# Reading a minibinder interface on a Legionellaceae response regulator

The target comes from a Legionellaceae response regulator containing a CheY-like receiver domain and an HTH DNA-binding domain; the sequence here may cover just one domain. Its site is a largely helical surface, flanked by loops, where charged and hydrophobic side chains lie close together.

Target sequence: MPKSRPPIEILVVDDDEIDVMHVERELFKLNLPIQFQTAHDGVEALTKLTAKRNNQPIIPPKIIVLDLMMPKMNGLEFLKALRKQTQLTGVSIFVLTTSNNEKDKCAIEAYKVDGYFVKDTQFQEFIHTCKNVLTLITRSN

Starting minibinder, 89 residues: SNRLYREAAWLYRVLQEKLAEVEAAPKEPTPSQRRRYERIIDFIKQFARDMGWEEVIEAAGPLDDVREYLIALIRRELEHLARYLEENA

Folding the sequences together gives this model.
């Protein structure tokens, strides 16, 4: 079947370059029509998400992969700022972080994230969830 | 689909940047930098296992100088990546 849409945009927000390398490599293995943007902190991420280039429409990513532990603007601060400045419909937000504490999980519940995954123990569950969401996106066309 | 080719091209660029960064870094890594270097070593070896590159997989393990080991390993991986990309272009 010919490709009827541009690649699905995924924004990876994480200051740990090795973790970004793992995410991107594993998602490339899914062999789906995806492409990545990377942001190394919440400020860079917000800039990419709120930028308008010469009256062109904003095309948000379909998936944001978000680490909580980042410099400048951490993931919780990013979520708070995102909810004030933009309204994103149809964007799945998955937290992928080293933190396994309940305090962080509770703090983000107010911001309607679609999943919380601990990097060490739930990485494959995260990849599986991403595959399911991406598959649904490609089928809904 | 040239998924493996795209993956190799991506890694080639990433490792070129990493090599420059590690070569410019202080000779004595902090404990945090040592752990980071070990994670990069693990990543390189896993990719080499997936490709069957025995020279990278079997490279002598880190002695007491993880930085120098990583530099040597990146250079070896880059040689294999460059060869792969040329042969499959």
């Amino acid at each position: 079947m010919p490709k009827s849409r541009p690649p699905i945009e995924i924004l990876v927000v994480d200051d740990d370059e090795i973790d970004v390398m793992h995410v991107e490599r594993e998602l490339f293995k899914l062999n789906l029509p995806i492409q990545f943007q990377t942001a190394h902190d919440g400020v860079e991420a917000l800039t990419k998400l709120t930028a308008k280039r010469n009256n062109q429409p904003i095309i948000p990513p379909k998936i944001i992969v978000l680490d909580l532990m980042m410099p400048k603007m951490n993931g919780l601060e990013f979520l708070k700022a995102l909810r004030k400045q933009t309204q994103l419909t149809g964007v799945s937000i998955f937290v992928l972080t080293t933190s396994n504490n309940e305090k962080d999980k509770c703090a983000i519940e107010a911001y309607k994230v679609d999943g919380y995954f601990v990097k060490d123990t739930q990485f494959q569950e995260f990849i599986h969830t991403c595959k399911n969401v991406l598959t649904l996106i490609t089928r809904s066309n | 689909s040239n998924r493996l080719y795209r993956e190799a091209a991506w890694l080639y660029r990433v490792l070129q940047e990493k090599l420059a960064e590690v070569e410019a870094a202080p000779k004595e890594p902090t404990p945090s930098q040592r752990r980071r270097y070990e994670r990069i070593i693990d990543f390189i070896k896993q990719f080499a296992r997936d490709m069957g590159w025995e020279e990278v997989i079997e490279a002598a393990g880190p002695l007491d100088d993880v930085r120098e080991y990583l530099i040597a390993l990146i250079r070896r991986e880059l040689e294999h990546l460059a060869r792969y990309l040329e042969e499959n272009a």

The binder's first helix runs along target Glu17, Met21, Glu24, Arg25 and Lys29. Its second helix covers target Ile18, Met21, His22 and Arg25 and pairs with nearby acidic residues.

All structures and binding effects described here are inferred by computation, not observed in experiments. Each variant is made from, and compared with, the best design so far, called the incumbent.

## 1. Val14Gln

What does a polar amide do at this position in the binder's first helix?

Prediction: Val14Gln performs about as well as the incumbent in silico and is not kept. Glutamine rests against target Met21 as valine does, perhaps using its methylene groups to provide a similar surface.

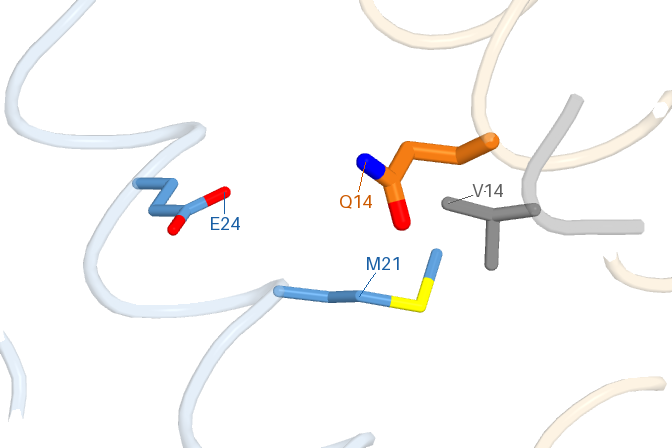
Val14Gln near target Met21 and Glu24, with the old side chain gray, the new one orange and target residues blue. Throughout, dashed lines are the polar contacts of just the one model drawn; some don't hold up in repeat predictions, and the text doesn't count them.

## 2. Phe47Glu

How does the design fare when a ring on the second helix becomes an acid?

Prediction: By the model, Phe47Glu leaves the likelihood of binding about the same, and the incumbent stays. Glutamate still touches target Arg25 and adds a salt bridge to it, which may offset the loss of the ring.

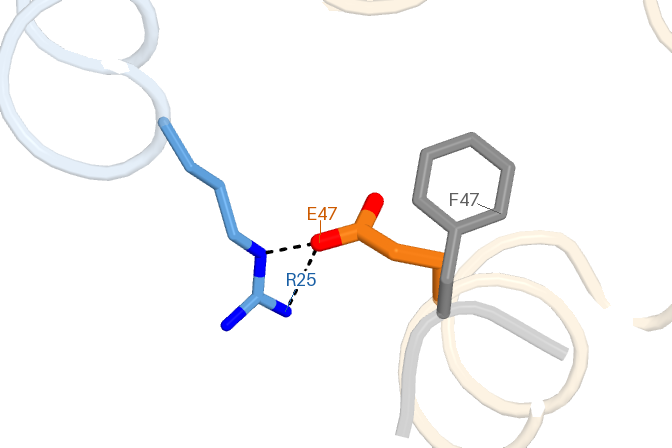
Phe47Glu beside target Arg25.

## 3. Val14Ile

What follows from adding one carbon to binder Val14?

Prediction: Val14Ile outperforms the incumbent in silico and is carried forward. The partner remains target Met21. Isoleucine is larger than valine and, unlike glutamine, has a wholly nonpolar side chain, so it plausibly fits the methionine more snugly.

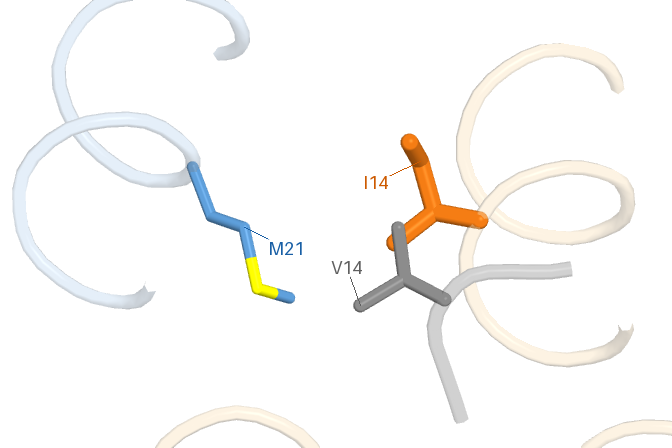
Val14Ile beside target Met21.

## 4. Arg3Tyr

Near the start of the first helix, how does tyrosine compare with arginine?

Prediction: The Arg3Tyr variant is more likely to bind, by the model, and becomes the incumbent. Tyrosine keeps the contact with target Lys29 and also reaches Asn31 in the adjoining loop. Elsewhere, binder Lys18 settles against target Met21. A broad, neutral ring may suit a neighboring lysine better than another positive charge does.

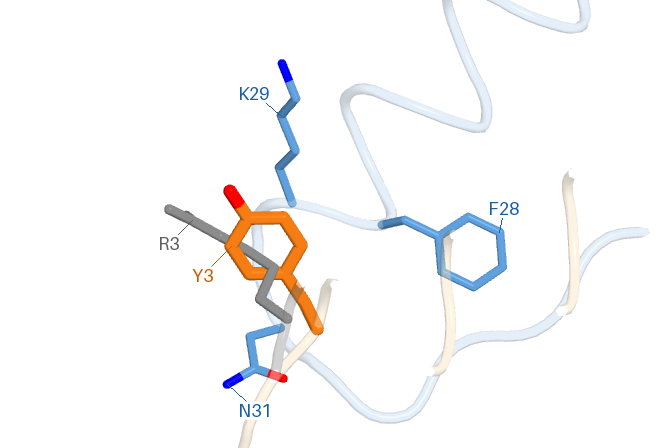
Arg3Tyr with target Phe28, Lys29 and Asn31.

## 5. Phe43Val

What happens when binder Phe43, on the second helix, becomes small and branched?

Prediction: Phe43Val underperforms in silico and is set aside. Phenylalanine spans target Met21, His22 and Arg25, whereas valine meets Ile18 and His22. The binder shifts, and its Trp10 loses both a hydrogen bond to target Glu24 and contact with Arg25. The ring may help hold the helices in register with the site.

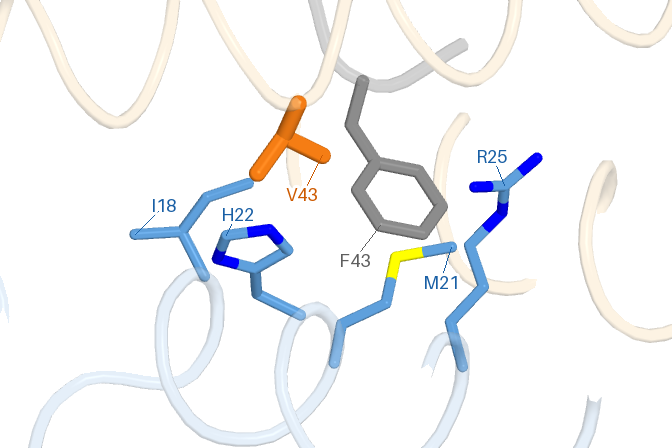
Phe43Val among target Ile18, Met21, His22 and Arg25.

## 6. Glu7Lys

What is the effect of reversing this charge on the first helix?

Prediction: Glu7Lys makes binding far less likely, by the model. Glutamate lies against target Arg25 and forms a salt bridge with it; lysine pairs with target Glu24 instead. The binder moves, and its Trp10 parts from Glu24. Repulsion from Arg25 could contribute, and the new ion pair apparently does not compensate.

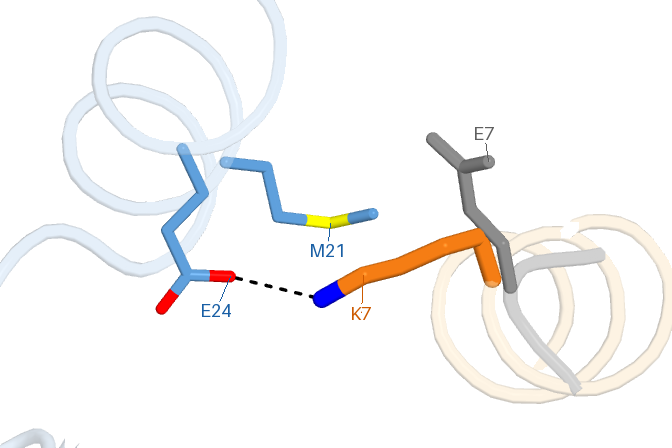
Glu7Lys near target Met21 and Glu24, with the old binder laid onto the new pose.

## 7. Ala48Phe

How does the second helix respond to a large ring in place of alanine?

Prediction: The incumbent stays, as Ala48Phe underperforms in silico. Neither side chain touches the target consistently. Binder Lys18 loses its contact with target Met21, suggesting an indirect effect, but the contacts offer no clear cause.

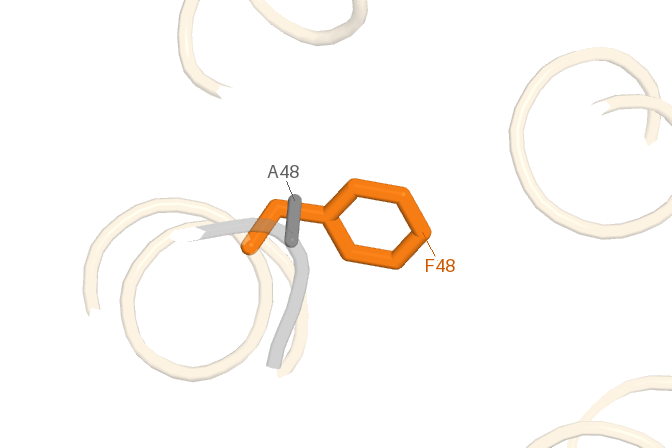
Ala48Phe, with no target residue close enough to be drawn.

## 8. Phe47Glu

With Ile14 and Tyr3 now in the binder, what does glutamate do at position 47?

Prediction: This time Phe47Glu underperforms in silico. Glutamate touches target Arg25 without the salt bridge it makes in variant 2, and binder Lys18 leaves target Met21. Possibly nothing now repays the loss of the ring. The same mutation can fare differently as the surrounding design changes.

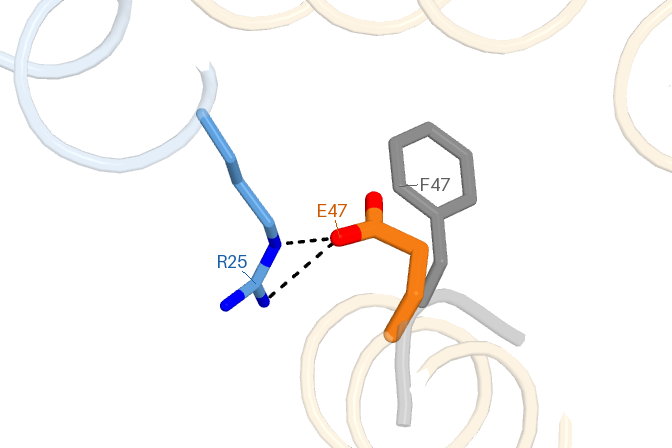
Phe47Glu next to target Arg25.

## 9. Phe47Tyr

What if the ring at binder position 47 gains a hydroxyl?

Prediction: Phe47Tyr outperforms the incumbent in silico and is retained. Both rings lie against target Arg25, so the contacts alone do not explain the gain. Tyrosine may offer the flat guanidinium group a more suitable partner, combining an aromatic face with a polar edge.

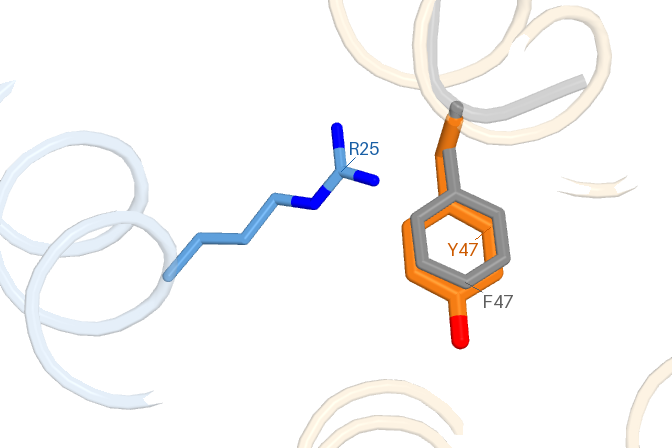
Phe47Tyr beside target Arg25.

## 10. Glu7Phe

How does an aromatic side chain fare at binder position 7?

Prediction: By the model, the Glu7Phe variant is far less likely to bind. In the incumbent, glutamate touches target Arg25 and Phe28 and pairs with the arginine's charge. Phenylalanine cannot form that salt bridge, a plausible cause, but the variant cannot be placed reliably on the target, so its contacts are unknown.

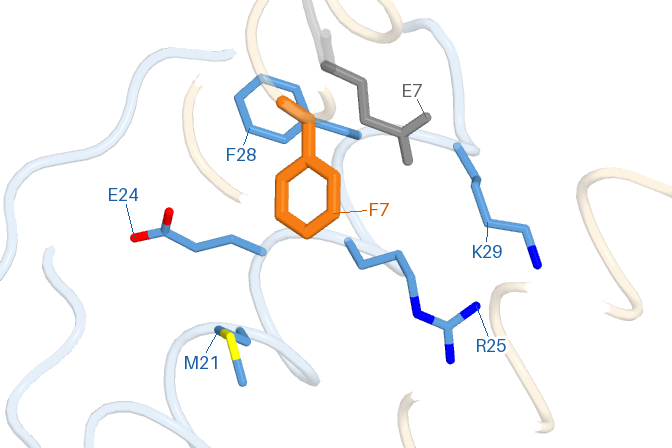
Glu7Phe with target Met21, Glu24, Arg25, Phe28 and Lys29.

## 11. Lys18Arg

What comes of exchanging one positive residue for another on the first helix?

Prediction: Lys18Arg underperforms in silico. Lysine forms a salt bridge with target Glu17 and leans on Met21, while arginine merely touches Glu17. Conserving charge does not guarantee the same geometry, and the broader arginine tip may fit less well.

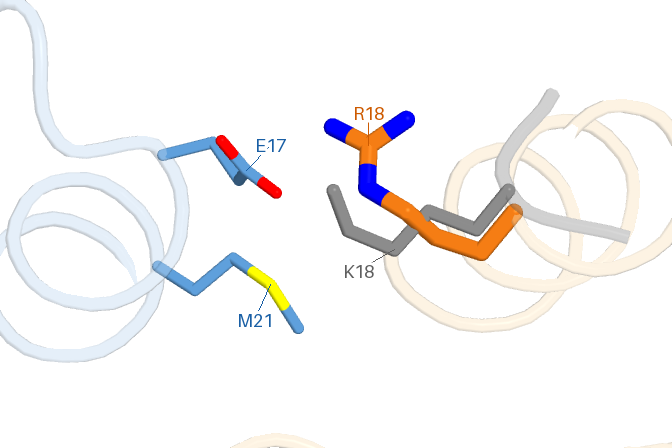
Lys18Arg with target Glu17 and Met21.

## 12. Phe43Leu

How does leucine compare with phenylalanine at binder position 43?

Prediction: Phe43Leu underperforms by a wide margin in silico. Leucine keeps target Met21 and His22 and adds Ile18, but misses Arg25. The binder repositions, drawing its Tyr3 away from target Lys29 and Asn31. As with valine, hydrophobicity seems insufficient without the ring's reach and flat shape.

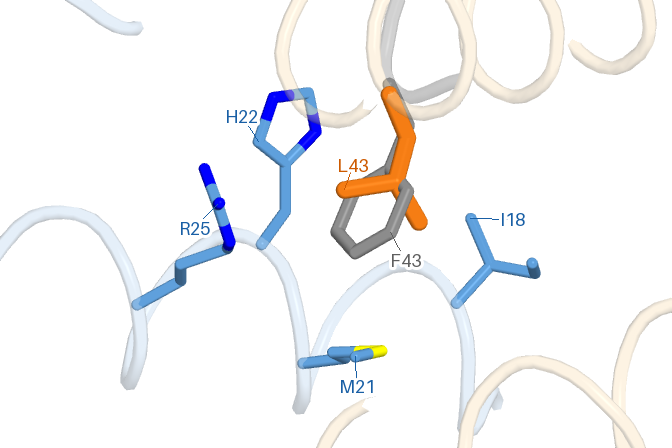
Phe43Leu among target Ile18, Met21, His22 and Arg25, with the old binder laid onto the new pose.

## 13. Tyr3Met

What does a flexible, nonpolar chain do at binder position 3?

Prediction: With Tyr3Met, binding is far less likely, by the model. In the current incumbent, tyrosine touches target Phe28 as well as Lys29 and Asn31. Methionine retains Lys29 and Asn31 but loses Phe28, suggesting that contact between the rings matters.

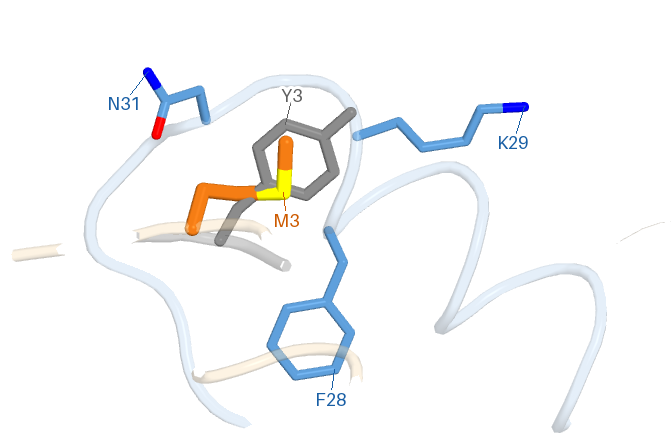
Tyr3Met with target Phe28, Lys29 and Asn31.

## 14. Glu7Val

What happens when valine replaces binder Glu7?

Prediction: Glu7Val heavily underperforms in silico. Valine touches target Phe28 but gives up both the packing and the salt bridge with Arg25. Binder Tyr3 also loses target Phe28, and binder Lys18 loses target Met21. Valine probably lacks both the length and the charge suited to this spot.

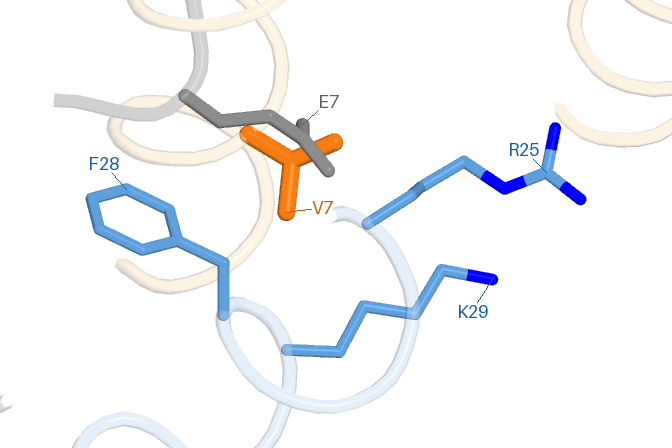
Glu7Val near target Arg25, Phe28 and Lys29.

## 15. Glu7Met

And what of methionine, a longer nonpolar residue, at the same position?

Prediction: The Glu7Met variant is far less likely to bind, by the model. Methionine reaches target Arg25 and Phe28 as glutamate does, but makes no salt bridge. Around Arg25, binder Gln46 gains a backbone hydrogen bond while binder Trp10 loses contact. Because position 7 keeps its packing partners, the missing charge is the likely cost.

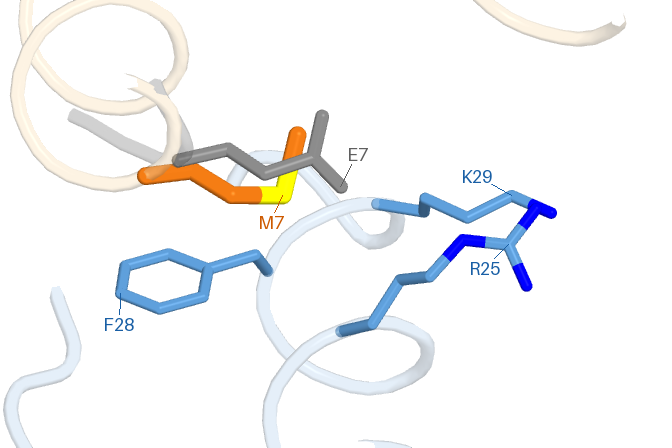
Glu7Met near target Arg25, Phe28 and Lys29.

## 16. Phe43Gln

How does a polar side chain fare at binder position 43?

Prediction: In silico, Phe43Gln underperforms severely. No dependable arrangement of the complex emerges, so glutamine's contacts cannot be read. An amide is presumably a poor substitute for the ring across target Met21, His22 and Arg25.

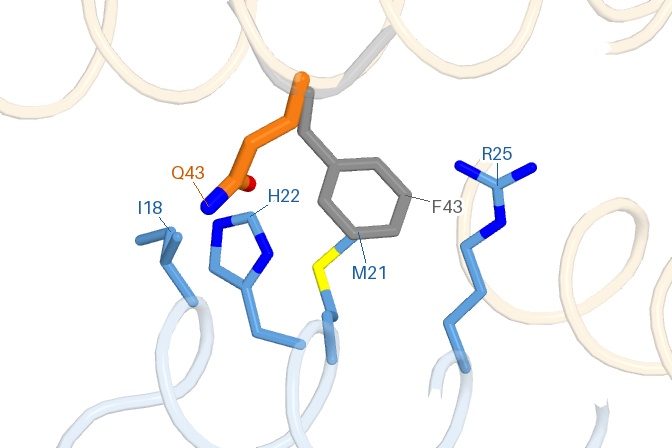
Phe43Gln among target Ile18, Met21, His22 and Arg25, with the variant laid onto the earlier design's pose.

## 17. Arg36Phe

What results from trading a charge on the second helix for a ring?

Prediction: The Arg36Phe variant is about as likely to bind as the incumbent, by the model, and is not adopted. A salt bridge to target Glu17 gives way to packing against Glu17 and Ile18, perhaps an even exchange. Binder Lys18 loses target Met21 here too, so that loss does not always signal a poorer design.

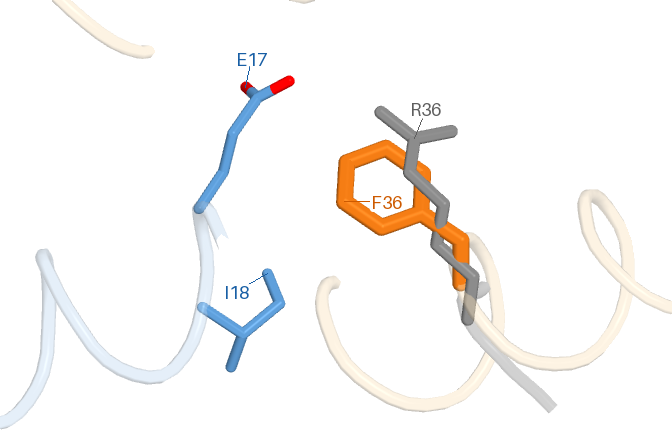
Arg36Phe with target Glu17 and Ile18.

## 18. Tyr3Leu

What does a branched aliphatic residue do in place of binder Tyr3?

Prediction: Tyr3Leu greatly underperforms in silico. Leucine holds on to target Asn31 but loses Phe28 and Lys29, while binder Lys18 moves its packing from target Met21 to Glu17. Together with methionine's result, this suggests that tyrosine's broad ring best covers this end of the site.

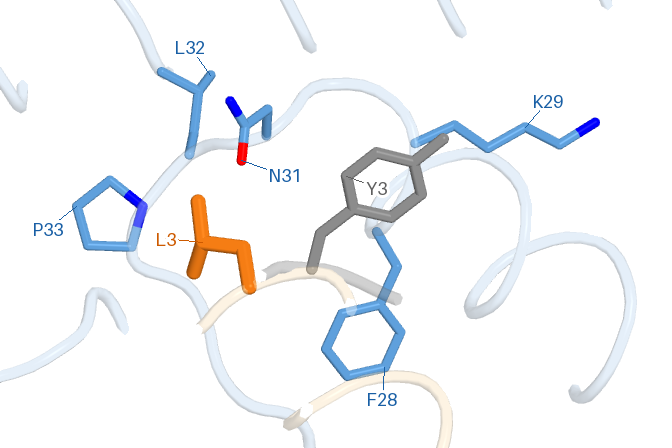
Tyr3Leu with target Phe28, Lys29, Asn31, Leu32 and Pro33.

## 19. Glu7Gln

What happens when the acid at binder position 7 becomes its amide?

Prediction: Glu7Gln makes binding less likely, by the model, and the incumbent stands. Glutamine touches target Met21 and Arg25, with a hydrogen bond to the arginine replacing the salt bridge. The binder shifts, and its Tyr3 leaves target Lys29 and Asn31. The hydrogen bond may explain why the penalty is milder than for the other replacements here.

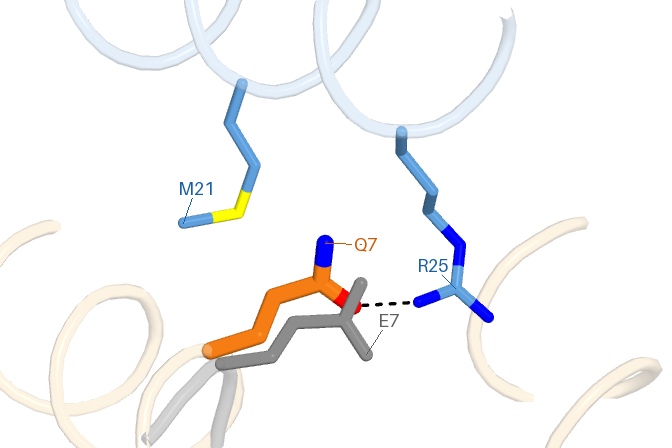
Glu7Gln near target Met21 and Arg25, with the old binder laid onto the new pose.

## The resulting design

The best design overall is variant 9, which combines Arg3Tyr, Val14Ile and Phe47Tyr. It far outperforms the starting design in silico, and its interface is predicted with confidence.

Final sequence: SNYLYREAAWLYRILQEKLAEVEAAPKEPTPSQRRRYERIIDFIKQYARDMGWEEVIEAAGPLDDVREYLIALIRRELEHLARYLEENA

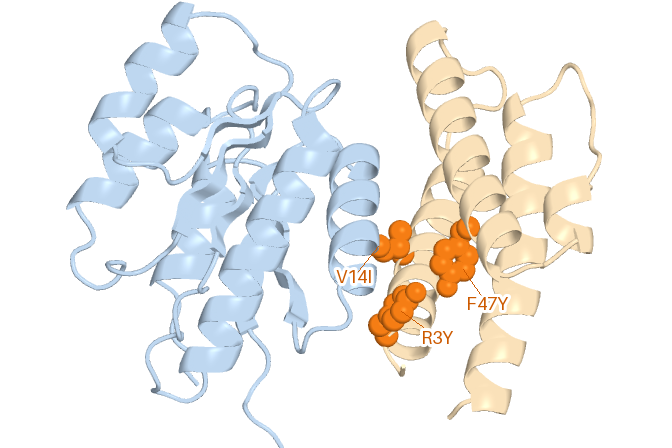
The whole final complex, with the target pale blue, the binder pale orange and the side chains that differ from the start as orange spheres.

## What this target wants from a binder

The predictions favor surrounding target Arg25 with acids and rings: binder Glu7 and Asp50 supply salt bridges, while Trp10, Phe43 and Tyr47 pack against it. Glutamate at position 7 and phenylalanine at 43 outperform every replacement tried, and tyrosine leads at 47.

Along the binder's first helix, they favor tyrosine at position 3 to cover target Phe28, Lys29 and Asn31, isoleucine at 14 against target Met21, and lysine over arginine at 18 to pair with target Glu17. Binder position 36 accepts either arginine or phenylalanine. Binder Trp10, Asp50 and Arg39, which pairs with target Asp16 and Asp19, are never varied, so their importance rests on modelled contacts alone.

The predictions disfavor removing or reversing the charge at binder position 7, replacing the rings at 3 and 43 with nonaromatic side chains, and placing a bulky phenylalanine at 48.